Researcher: The target is a bacterial four helix bundle protein: MRLALDIYKTTTTFPETERYGLTSQLRRAAVSVPSNIAEGHARDSAGDLARFCNISLGSLAEVETQLLLARELGYAERADAEKLLDQADQVGRMLRGLIRSTKRPPTNP

The starting antibody Fv, numbered sequentially along each chain, is: VH: EVQLVQSGAEVKKPGASVKVSCKASGYTFTSDTIHWVRQAPGQGLEWIGYINPKFDLTTYARKFQGRVTMTADTSTSTVYMELSSLRSEDTAVYYCARPALSRTRHLDYWGQGTLVTVSS VL: DVQVTQSPSSLSASVGDRVTITCRSSQSLLTLSGKNLLSWYLHKPGKAPQLLIYEASNRASGVPDRFSGSGSGTDFTLTISSLQPEDFATYYCQQGLGWPRTFGQGTKVEIK

Modeller: All structures and binding effects here are computed, not measured.

Researcher: The first step combines heavy-chain Y50I, T59I and R105W with light-chain L32W. On the target, the original heavy-chain residues touch P15, L73 to Y75 and E77, and the leucine touches D6, D80, K83 and L84. In what direction, if any, would binding move?

Modeller: Downward, by prediction. The variant has no reliable modelled placement, so the loss can't be traced to one mutation.

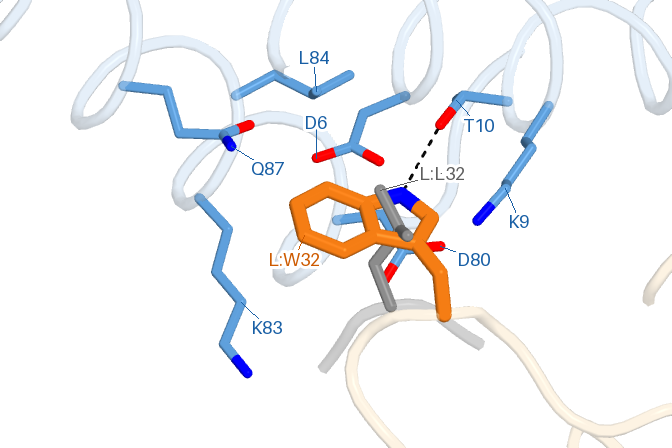
Light-chain L32W near target D6, D80 and L84, with the old side chain gray, the new one orange and target residues blue. In every panel, a dashed line is a polar contact in that particular model; some don't hold up in repeat predictions, and the text doesn't count them.

Researcher: What does light-chain L32I alone, at that same site, do to the strength of the complex?

Modeller: It is predicted to strengthen it, and becomes the baseline. Isoleucine adds packing against target K9 and K83, suggesting that its branching fits better between the helices. Heavy-chain S102 and R103 also gain hydrogen bonds, though light-chain K35 loses its salt bridge to target E77.

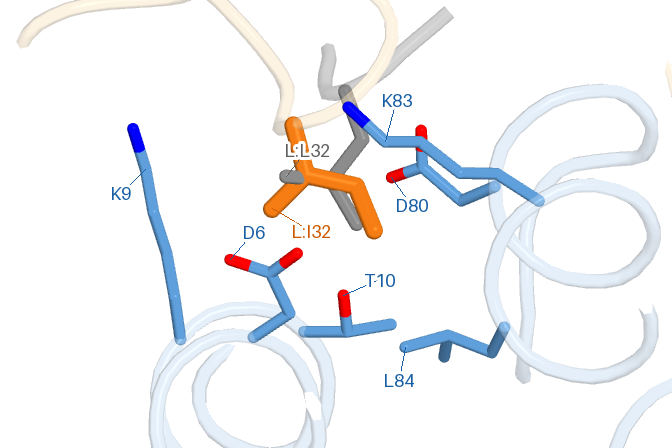
Light-chain L32I among target D6, K9, D80, K83 and L84.

Researcher: Is binding lost with heavy-chain L57V and T58A plus light-chain L97Y? The leucines rest on target L73 and T13 respectively; the threonine has no lasting contact.

Modeller: No, predicted binding is gained, and all three carry forward. Valine and tyrosine keep those partners, alanine stays out of contact, and heavy-chain Y50 gains a hydrogen bond to target G74's backbone. This step alone can't assign credit.

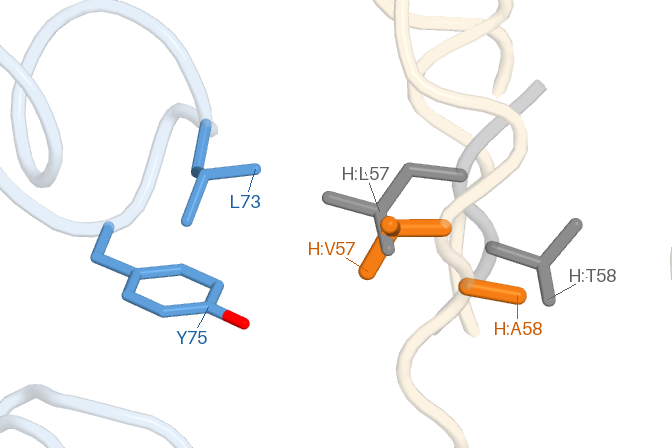
Heavy-chain L57V and T58A near target L73 and Y75.

Researcher: Which way would heavy-chain F55Y, A100G and R105H with light-chain S33N move binding? The phenylalanine touches target E72 and L73, the alanine nothing steadily, the arginine Y75 and E77, and the serine A79 and D80.

Modeller: Sharply downward, in the prediction. Tyrosine and histidine form new hydrogen bonds but give up target L73 and Y75. Asparagine bonds less extensively to target D80, and heavy-chain L101 and S102 release target R78. Those losses may outweigh the gains.

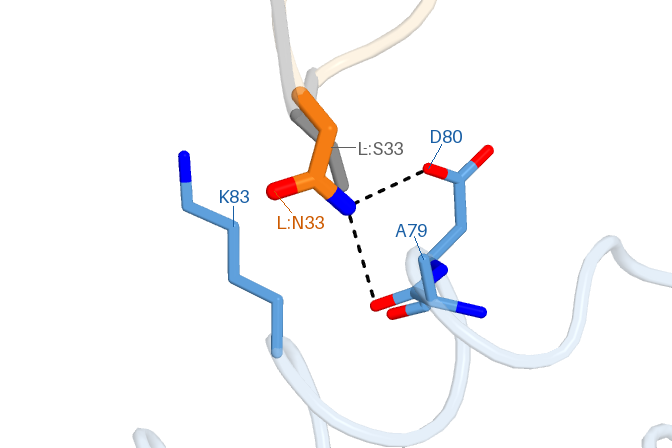
Light-chain S33N beside target A79, D80 and K83.

Researcher: Heavy-chain S102 hydrogen-bonds through its backbone to target R78. What does S102I do to the complex's strength?

Modeller: Nothing notable is predicted, so serine stays. The bond survives, presumably because it needs no particular side chain.

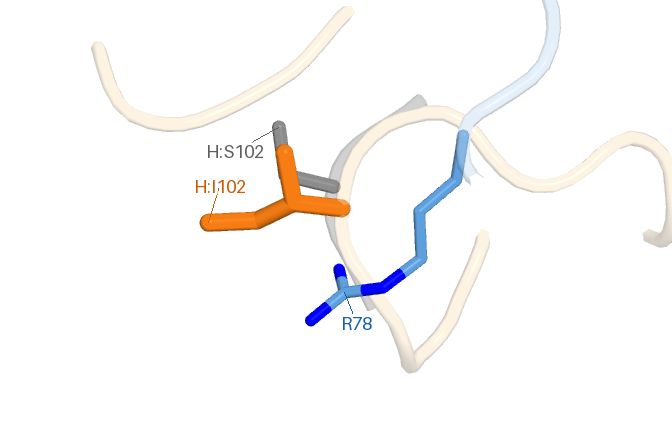
Heavy-chain S102I beside target R78.

Researcher: Heavy-chain F55 lies against target E72 and L73. Is binding lost with F55L?

Modeller: No, it's predicted to be preserved, and the baseline stands. Leucine retains only target L73, so a smaller hydrophobic group seems sufficient.

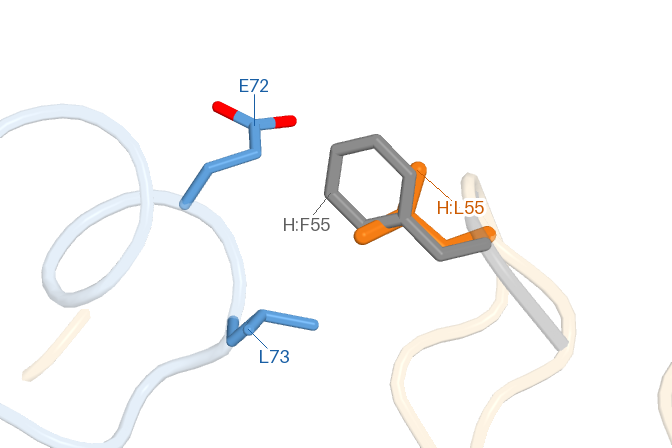
Heavy-chain F55L beside target E72 and L73.

Researcher: Take heavy-chain D56G and H106R with light-chain T31S and G98Y. Only the threonine has a steady contact, a hydrogen bond to target D80. Where would binding move?

Modeller: Upward, as computed, and all four join the baseline. Serine keeps that bond, tyrosine packs against target T13, and neither heavy-chain replacement settles on the target. The added aromatic surface may help, but no mutation is isolated.

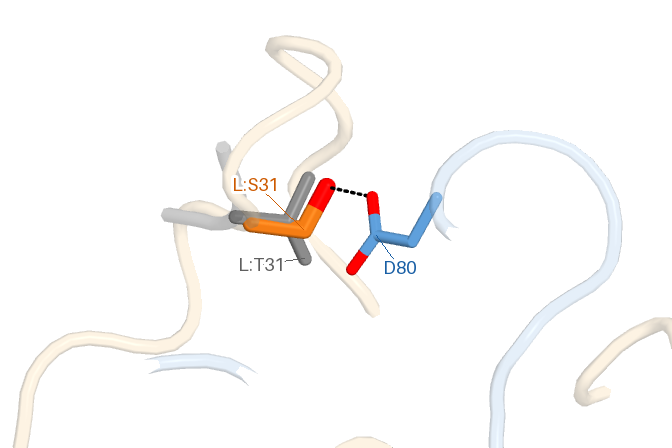
Light-chain T31S beside target D80.

Researcher: Heavy-chain T33 just grazes target L73. What does T33M do to the strength of the complex?

Modeller: Nothing notable in the prediction, so it isn't kept. Methionine packs against target L73 while heavy-chain F55 leaves target E72, perhaps an even trade.

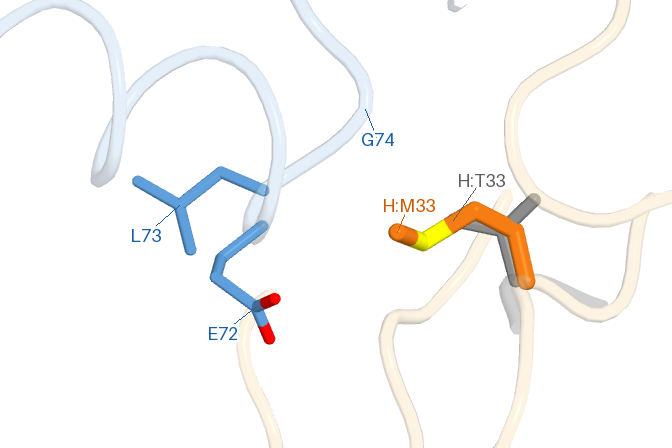
Heavy-chain T33M near target E72, L73 and G74.

Researcher: Is binding lost with heavy-chain S102E, at the serine whose backbone holds target R78?

Modeller: No, modelled binding is preserved, and the baseline is unchanged. The backbone bond persists, but no salt bridge forms despite the opposite charges.

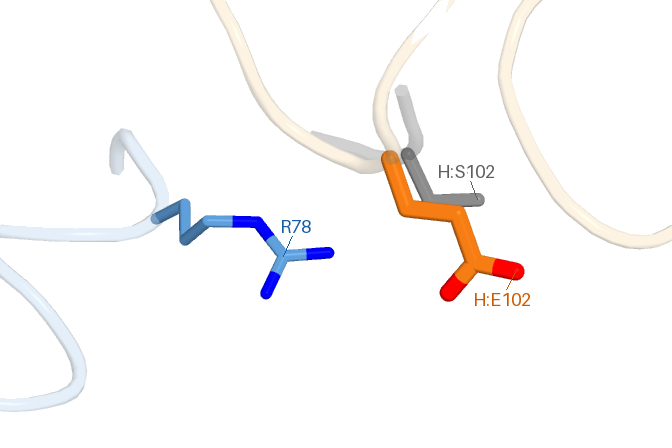
Heavy-chain S102E beside target R78.

Researcher: Heavy-chain R103 packs against target R71, E72 and R78, hydrogen-bonds to their backbones and forms a salt bridge with E72. In what direction would R103S move binding?

Modeller: Downward, by prediction. Serine holds no steady contact, and its neighbours L101 and S102 let go of target R78. It probably lacks the reach and charge to engage this helix end.

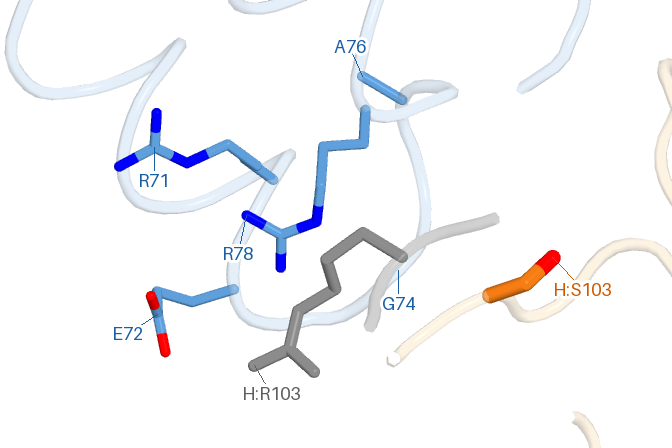
Heavy-chain R103S near target R71, E72 and R78.

Researcher: Light-chain Y97 sits against target T13. What does the reversion Y97L do to the complex?

Modeller: It is expected to weaken it. Leucine still touches target T13, but light-chain L30 loses its backbone hydrogen bond to target K9. Tyrosine may support the neighbouring loop, and likely contributes to the earlier gain.

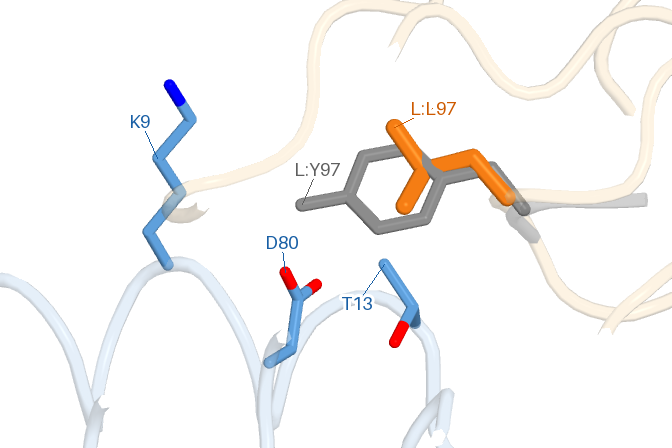
Light-chain Y97L near target K9, T13 and D80.

Researcher: Is binding lost with heavy-chain L101Q and S102R plus light-chain I32L? Both heavy-chain residues contact target R78, while the isoleucine spans target D6, K9, D80, K83 and L84.

Modeller: Yes, predicted binding declines. Glutamine loses contact, arginine brings positive charge close to target R78, and leucine misses target K9. Repulsion and poorer packing could both contribute.

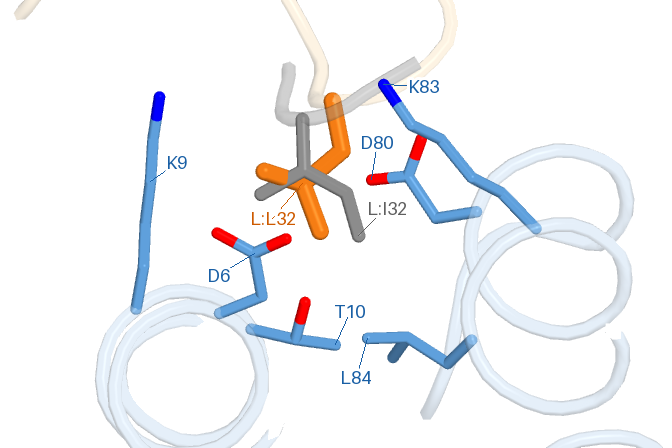
Light-chain I32L among target D6, K9, D80, K83 and L84.

Researcher: Consider heavy-chain N52I and T104S with light-chain S31N and S33F. The asparagine bonds to target E72's backbone, the threonine touches target R78, and both serines bond to target D80. Which way would binding go?

Modeller: Far downward, as modelled. Isoleucine and phenylalanine pack but lose the hydrogen bonds, and heavy-chain S104 only brushes target R78. Light-chain N31 bonds to target E77 and D80, apparently without compensating.

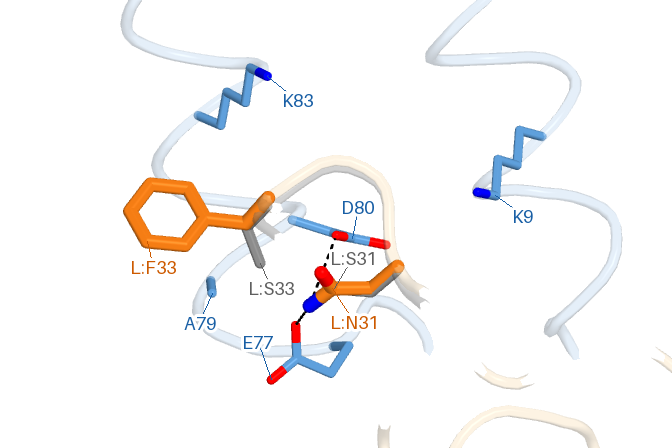
Light-chain S33F and S31N near target E77, A79, D80 and K83.

Researcher: What do heavy-chain L101Y and R103D with light-chain S33W and W99A do to the complex? The heavy-chain pair covers target R71, E72 and R78, the serine A79 and D80, and the tryptophan T13 through E16.

Modeller: They are predicted to weaken it greatly. No dependable placement emerges, so contacts can't explain it, though aspartate near target E72 could be repelled.

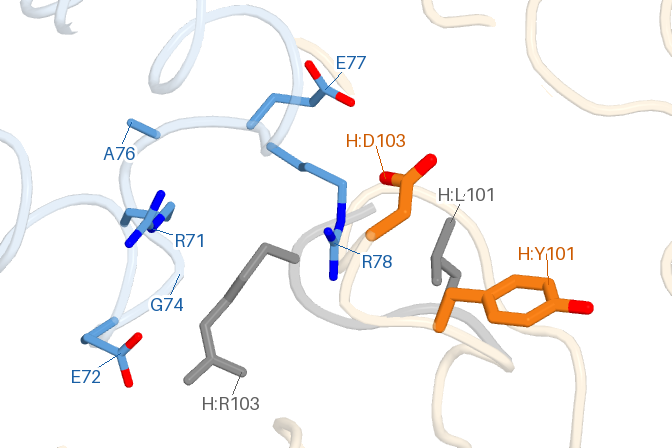
Heavy-chain R103D and L101Y laid onto the baseline's pose, near target R71, E72 and R78.

Researcher: Which design is best overall?

Modeller: The baseline from the seventh step, with heavy-chain D56G, L57V, T58A and H106R and light-chain T31S, L32I, L97Y and G98Y. It is predicted to bind far better than the start, with moderate confidence in its interface: VH: EVQLVQSGAEVKKPGASVKVSCKASGYTFTSDTIHWVRQAPGQGLEWIGYINPKFGVATYARKFQGRVTMTADTSTSTVYMELSSLRSEDTAVYYCARPALSRTRRLDYWGQGTLVTVSS VL: DVQVTQSPSSLSASVGDRVTITCRSSQSLLSISGKNLLSWYLHKPGKAPQLLIYEASNRASGVPDRFSGSGSGTDFTLTISSLQPEDFATYYCQQGYYWPRTFGQGTKVEIK

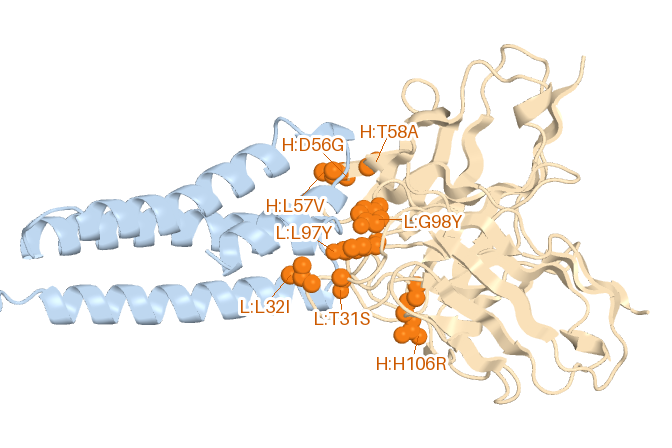
The final complex, with the target pale blue, the binder pale orange and mutated side chains as orange spheres.

Researcher: What does this target want from a binder?

Modeller: On the light chain, the predictions favor isoleucine over leucine at 32, between the target's helices, and tyrosine at 97 against target T13. Aromatic Y98 and W99 extend that patch, while small hydroxyl side chains at 31 and 33 bond to target D80, though these four change only in combinations.

On the heavy chain, they favor long, positive R103 at target E72, with Y50, N52 and R105 bonding to the target's backbone from E72 to Y75. Position 55 tolerates leucine, 33 methionine, and 102 isoleucine or glutamate.

They argue against shortening heavy-chain R103 and, less certainly, against positive charge beside target R78 or bulk at light-chain 33, which accompanies every large predicted loss but is never isolated.